The target was a heme NO-binding domain-containing protein from Alphaproteobacteria: MKGLVFTTFFGFCEARHGADMLEDVIESANLPHGGAYTSVGTYPFEEMVALITAAVQATGSTMPAMLEEFGAYCFASWVKKFPHLFDGKDLFDVLAGIDGFHETEVRKLYPDAELPSFVVVARDADCLVLHYASCKPLADLAVGVIRGAADYLGASVEIGYRQERDAVRFEIRRARNLLAA

The starting binder was a 124-residue nanobody: EVQVVESGGGLVQPGGSLRLSCAASGFRLSEGTSTIAWYRQAPGNQHERVAIIYSMGNAYYRDSVKGRFTISRDNAKNTGYLQMNSLKSEDTAVYYCATTEVKYGRRLTITWYWGQGTQVTVSS

Predicted complex (target, then binder):
Amino acid sequence: MKGLVFTTFFGFCEARHGADMLEDVIESANLPHGGAYTSVGTYPFEEMVALITAAVQATGSTMPAMLEEFGAYCFASWVKKFPHLFDGKDLFDVLAGIDGFHETEVRKLYPDAELPSFVVVARDADCLVLHYASCKPLADLAVGVIRGAADYLGASVEIGYRQERDAVRFEIRRARNLLAA
Amino acid sequence: EVQVVESGGGLVQPGGSLRLSCAASGFRLSEGTSTIAWYRQAPGNQHERVAIIYSMGNAYYRDSVKGRFTISRDNAKNTGYLQMNSLKSEDTAVYYCATTEVKYGRRLTITWYWGQGTQVTVSS
Repeated sequence: MKGLVFTTFFGFCEARHGADMLEDVIESANLPHGGAYTSVGTYPFEEMVALITAAVQATGSTMPAMLEEFGAYCFASWVKKFPHLFDGKDLFDVLAGIDGFHETEVRKLYPDAELPSFVVVARDADCLVLHYASCKPLADLAVGVIRGAADYLGASVEIGYRQERDAVRFEIRRARNLLAA
Repeated sequence: EVQVVESGGGLVQPGGSLRLSCAASGFRLSEGTSTIAWYRQAPGNQHERVAIIYSMGNAYYRDSVKGRFTISRDNAKNTGYLQMNSLKSEDTAVYYCATTEVKYGRRLTITWYWGQGTQVTVSS
């Protein structure tokens, strides 16, 4: 796993809970190098699991909720770095284009990165079906990315997903924005 | 029942300041990891997003307002804010607050709710 994911997670912890909580998380995770990550380095996935586990314990959250929040934060960090790829775009075009974004922007900087797969299985005007495939069990992170995109683009959606043999199948359905009283 | 109510609009001279408030009720902004955004619409124009803030506090701005406007949130008060400084005549518009309600269940539902708007007029 690329160190960029770890440094992004540190940014997430600090933004959510402050520097004191981040320091506690790093100490509790008992990392072999004390949490000294570089964005271009490659590190064991087990160290990410240790960090997320420590953050869950420190906050009283759950693993699914923590991963979802982190996924939304990851999307927000992509927008900060590459705003022209996302601003004013349709939600389904953004989600269908994630693999292209990974190959054109992420892999240029991190040629050996293990990147998740987002394959469009079906699409019509109101529904997008994606297969999410990763060598890591990060389905809740992908939910967070989809939520982050929907929120950023002003889209009301219903999101269903289920584990299939080789992938998580996401069904993303447009819903109507509502005027509150 | 979900409600989103804007307040704090009014008439102000160029260079002046206003603080808009967005009071949500019927759900908690913190429980659903809700997002808050401010949009505006001037006569004859389309709606445009001015600012957005995620539940984590990270915020993004339209280029024309960067450095002058600040979006914020107070989850304990279930309220969002837009601090508008150094106002220009171009900022004259109806300002709308929008928030997400996030519901967990068999399906994850993200619903945007919009307020009725508050008028901001920048005139000498």

The site covered the target's helices around Glu68 and Arg147 to Tyr152, the strand from Val157 to Tyr161, and the C-terminal tail. Numbering is sequential along each chain, with no antibody scheme. All structures and binding effects here were computed, and none was measured in a lab. Each round tested a mutation against the reference, meaning the best design so far.

## Round 1: Trp112 to His

Changing tryptophan 112 to histidine was predicted to reduce affinity sharply. This CDR3 tryptophan had lain against the target's Asp151, Gly154, Ala155 and Asn177. The variant could not be placed reliably, but a smaller, more polar ring would probably cover that patch poorly.

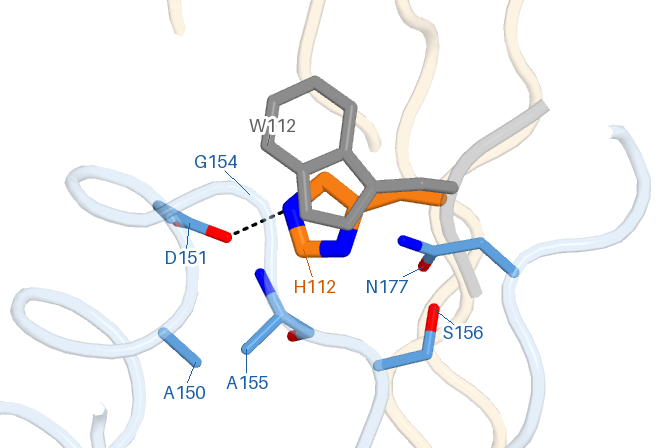
Tryptophan 112 to histidine, with the old side chain gray, the new one orange, and target residues including Asp151 and Asn177 blue. Only one of the repeated predictions is pictured each time, with dashes for its possible hydrogen bonds; the description keeps to bonds found in a majority of the models.

## Round 2: Ile52 to Lys

The computed consequence of mutating isoleucine 52 to lysine was much weaker binding. In CDR2, the isoleucine had rested on the target's Tyr152. No dependable complex emerged, so I can only infer that a charge was unwelcome at this nonpolar contact.

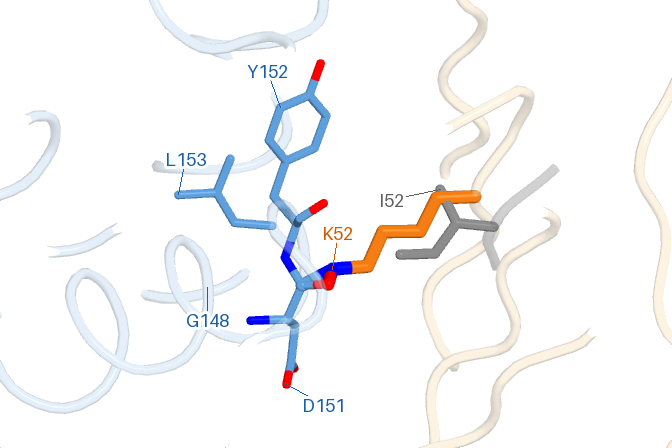
Isoleucine 52 to lysine, near target Asp151 and Tyr152.

## Round 3: Trp112 to Val

Computationally, the binder with tryptophan 112 changed to valine bound far less favorably than the reference. Its binding geometry was uncertain. Valine is hydrophobic but cannot span the target's Asp151 and Asn177 as the indole had, suggesting that greasiness alone was insufficient.

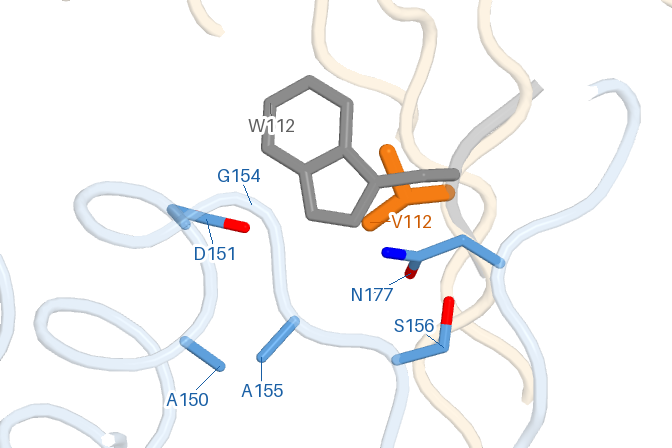
Tryptophan 112 to valine, near target Asp151, Gly154 and Asn177.

## Round 4: Leu108 to Trp

My guess from the modelling was that mutating leucine 108 to tryptophan greatly weakened binding. This CDR3 leucine had touched the target's Ile159 and paired with it backbone to backbone. A bulky indole may have obstructed that pairing, though there was no trustworthy structure to check.

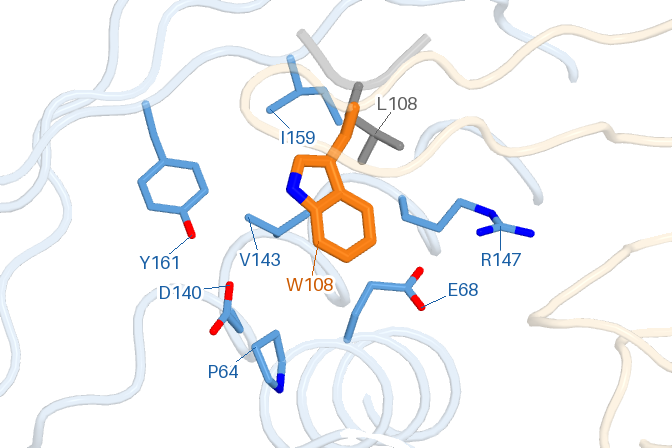
Leucine 108 to tryptophan, near target Val143, Ile159 and Tyr161.

## Round 5: Tyr104 to Phe

After the mutation of tyrosine 104 to phenylalanine, predicted affinity was much lower. The CDR3 tyrosine had hydrogen-bonded to the target's Glu68 and Arg147. The variant found no convincing placement, and since only the hydroxyl was removed, its polar contacts probably mattered.

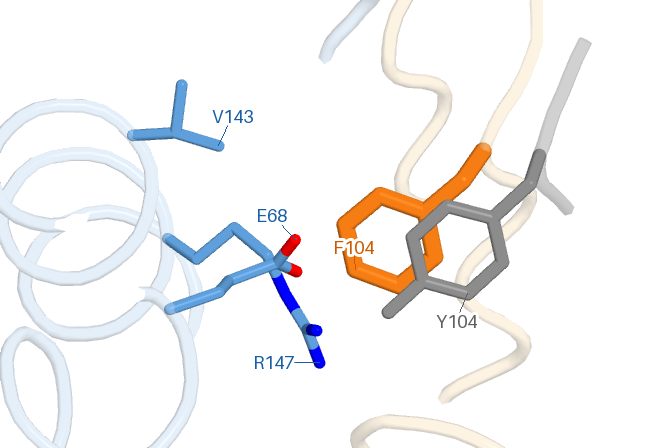
Tyrosine 104 to phenylalanine, overlaid on the earlier design's pose beside target Glu68 and Arg147.

## Round 6: Thr35 to Tyr

Changing threonine 35 to tyrosine was predicted to cut affinity heavily. From CDR1, the threonine had sat against the target's Asp151 and hydrogen-bonded to it. The new contacts were unclear, but tyrosine carries its hydroxyl on a long, rigid ring that likely did not fit.

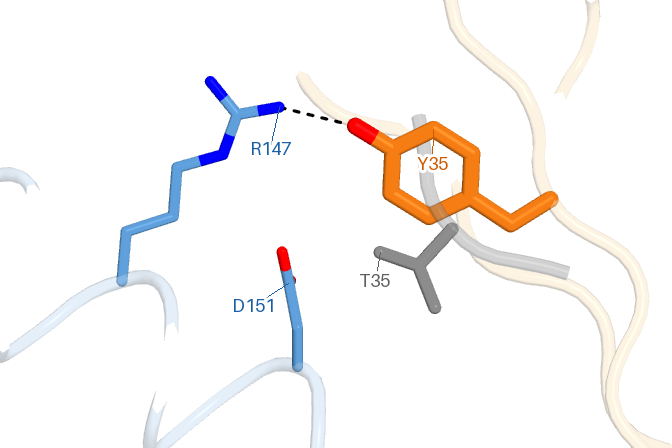
Threonine 35 to tyrosine, near target Arg147 and Asp151.

## Round 7: Thr35 to Asn

The modelled consequence of mutating threonine 35 to asparagine was greatly weakened binding, without a reliable structure. Asparagine can donate hydrogen bonds, but its amide may have had the wrong reach and shape for the target's Asp151.

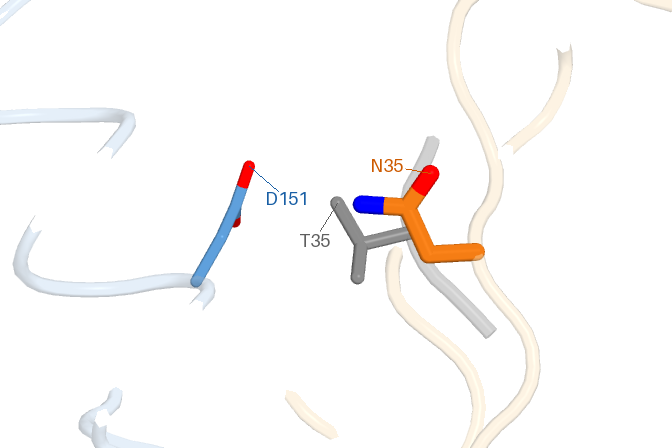
Threonine 35 to asparagine, beside target Asp151.

## Round 8: Val102 to Gln

In the calculations, changing valine 102 to glutamine left binding far poorer than in the reference. The CDR3 valine had leaned on the target's Arg147. A longer, polar side chain perhaps disturbed that compact fit, although the model was too uncertain to show it.

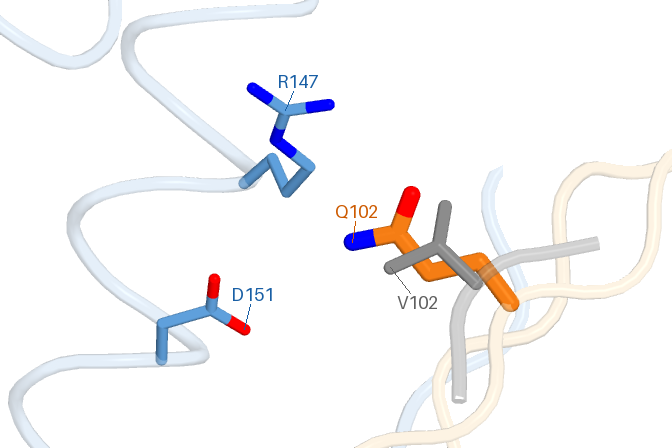
Valine 102 to glutamine, near target Arg147 and Asp151.

## Round 9: Leu108 to Ile

My reading of the prediction was that mutating leucine 108 to isoleucine greatly strengthened binding. The backbone hydrogen bond with the target's Ile159 survived, while the packing against it disappeared. Elsewhere, binder Trp112 gained a hydrogen bond to the backbone of target Ala155.

Those contacts hardly explain so large a gain. Beta-branched residues favor extended backbones, so isoleucine may have steadied CDR3 along the target's strand. This variant became the reference.

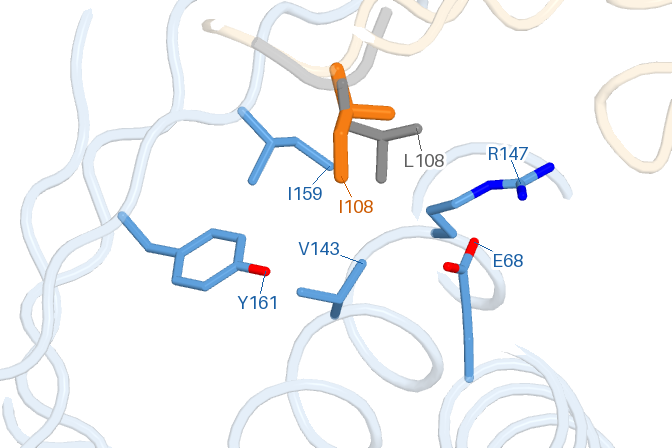
Leucine 108 to isoleucine, near target Val143, Ile159 and Tyr161.

## Round 10: Ile52 to Tyr

After the change of isoleucine 52 to tyrosine, computed affinity was far lower. The reference's isoleucine only grazed the target's Asp151 and Tyr152, whereas the new ring pressed against Tyr152. However, hydrogen bonds from binder Arg49 to target Tyr152 and from binder Gly32 to target Arg147 were lost, suggesting that the added bulk unsettled other contacts.

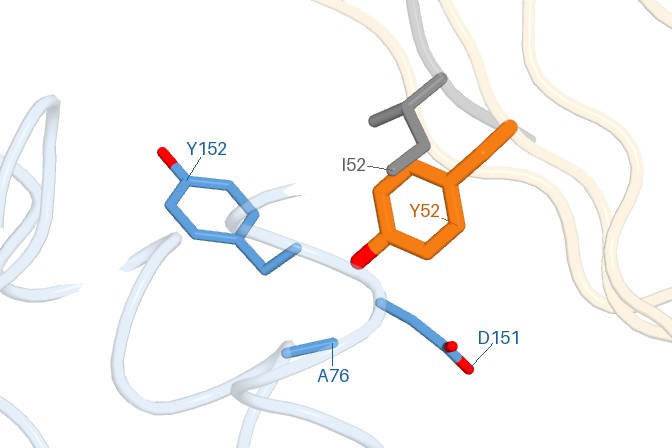
Isoleucine 52 to tyrosine, near target Ala76 and Tyr152.

## Round 11: Ser55 to Phe

Changing serine 55 to phenylalanine was predicted to boost affinity. The CDR2 serine had merely brushed the target's Arg16, while the ring settled against Glu69, Ala72 and Arg147, bridging the target's helices. Binder Glu31 also gained a salt bridge to target Arg16. The newly covered surface probably outweighed the losses, which included binder Met56's contact with target Phe12. The mutation joined Ile108 in the reference.

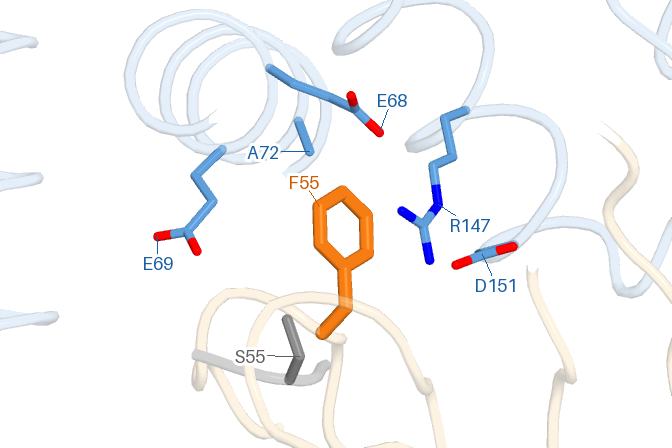
Serine 55 to phenylalanine, near target Glu69, Ala72 and Arg147.

## Round 12: Thr35 to Ser

The expected consequence of mutating threonine 35 to serine was essentially preserved binding. Serine kept both the hydrogen bond and the packing with the target's Asp151. Given the tyrosine and asparagine results, a short hydroxyl-bearing side chain seemed to be what counted. The reference kept threonine.

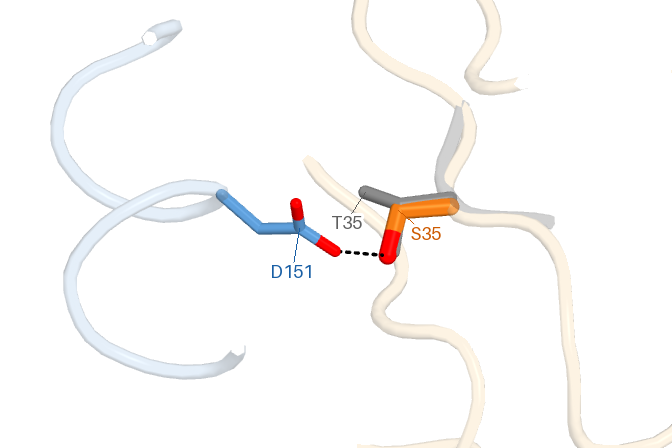
Threonine 35 to serine, beside target Asp151.

## Round 13: Ile110 to Val

Computationally, the binder with isoleucine 110 changed to valine bound comparably to the reference. This CDR3 position still touched the target's Arg147 and Val157 and paired with the latter's backbone, presumably because valine is also beta-branched and nonpolar. Polar contacts elsewhere came and went, and the mutation was not kept.

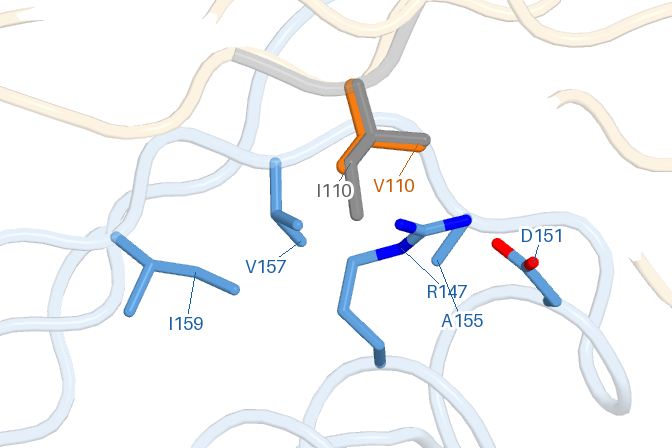
Isoleucine 110 to valine, near target Arg147 and Val157.

## Round 14: Trp112 to Ser

My expectation from the model was that mutating tryptophan 112 to serine severely weakened binding. Serine retained the backbone hydrogen bonds to the target's Ser156 and Leu178, but lost all the indole's packing and its bond to target Ala155. As with histidine and valine, this pointed to a need for the large ring.

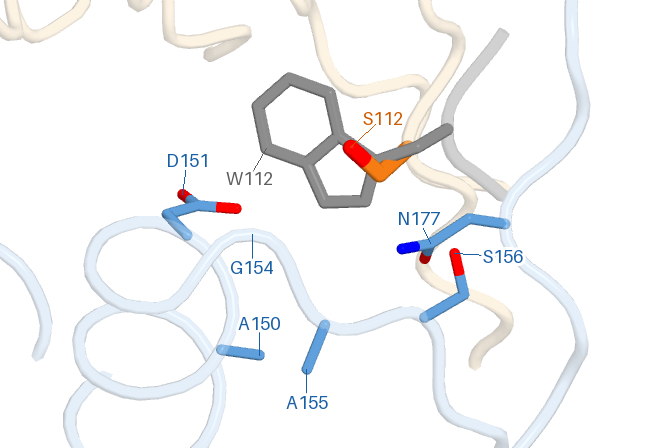
Tryptophan 112 to serine, near target Ala155, Ser156 and Asn177.

## Round 15: Thr109 to Val

After the mutation of threonine 109 to valine, predicted affinity was about the same. The CDR3 threonine had skimmed the target's Val157 and Glu158, and the similarly shaped valine made fuller contact with Glu158. That apparently added little, so the reference stood.

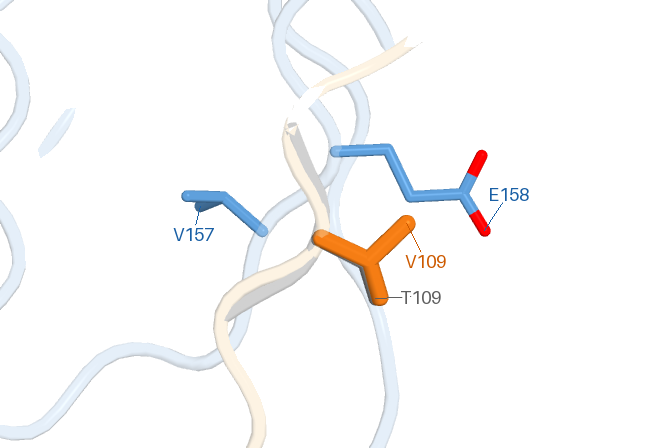
Threonine 109 to valine, beside target Val157 and Glu158.

## Round 16: Thr100 to Lys

Changing threonine 100 to lysine was predicted to lower affinity drastically. This CDR3 threonine had scarcely reached the target's Arg147 and Asp151. Lysine formed a salt bridge with Asp151 but brought its positive charge close to Arg147. The binder shifted, losing contacts that included its Thr33 backbone bond to target Arg147. Repulsion and crowding plausibly cost more than the salt bridge returned.

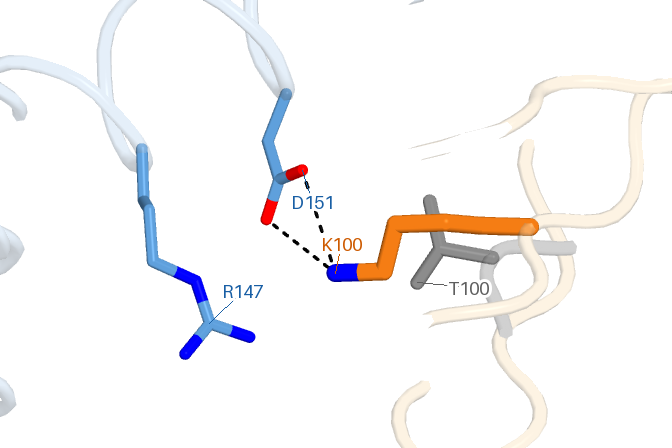
Threonine 100 to lysine, near target Arg147 and Asp151.

## Round 17: Arg107 to Glu

The computed consequence of mutating arginine 107 to glutamate was roughly unchanged binding. The CDR3 arginine had formed a salt bridge with the target's Glu171 while sitting near its positive Arg173. Glutamate gave up both, touched target Ile159 and Gly160, and approached the negative Glu158. On such a mixed surface the effects may have cancelled, and arginine stayed.

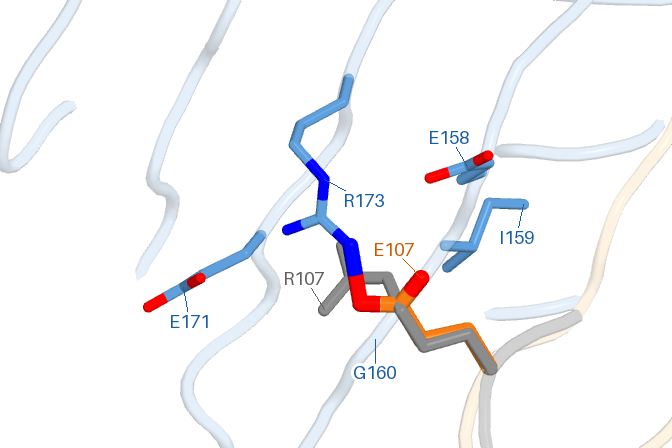
Arginine 107 to glutamate, near target Glu158, Glu171 and Arg173.

## Round 18: Tyr54 to Leu

In the calculations, the binder with tyrosine 54 changed to leucine bound more favorably than the reference. Leucine preserved this CDR2 position's packing against the target's Asp151 and Tyr152. Binder Asn58 now reached target Ala76, and binder Tyr60 hydrogen-bonded to that alanine's backbone and touched target Val79, although binder Met56 lost its backbone bond to target Arg16. The smaller side chain may have let CDR2 sit closer to the helix. The mutation was kept.

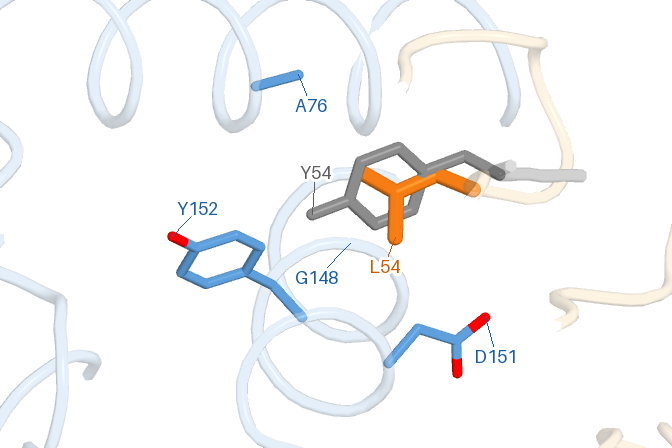
Tyrosine 54 to leucine, near target Ala76, Asp151 and Tyr152.

## What the target wanted

The best design combined leucine 108 to isoleucine, serine 55 to phenylalanine and tyrosine 54 to leucine, and was predicted to bind far better than the start: EVQVVESGGGLVQPGGSLRLSCAASGFRLSEGTSTIAWYRQAPGNQHERVAIILFMGNAYYRDSVKGRFTISRDNAKNTGYLQMNSLKSEDTAVYYCATTEVKYGRRITITWYWGQGTQVTVSS

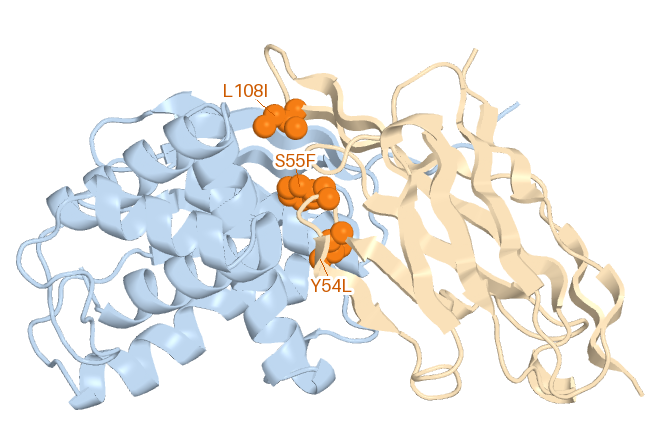
The final complex, with the target pale blue, the binder pale orange and the mutated side chains as orange spheres.

The predictions favored a CDR3 paired with the target's strand, with isoleucine at binder position 108, isoleucine or valine at 110, and tryptophan at 112. Around the target's Glu68, Arg147 and Asp151, they favored a binder with tyrosine at 104, compact valine at 102, and threonine or serine at 35. In CDR2, they preferred nonpolar Leu54 and Phe55 against the helices. Binder positions 107 and 109 tolerated the substitutions tried.

In the binder, the predictions argued against shrinking Trp112, removing the Tyr104 hydroxyl, placing larger side chains at 35, 52, 102 or 108, and putting lysine at 100 beside the target's Arg147.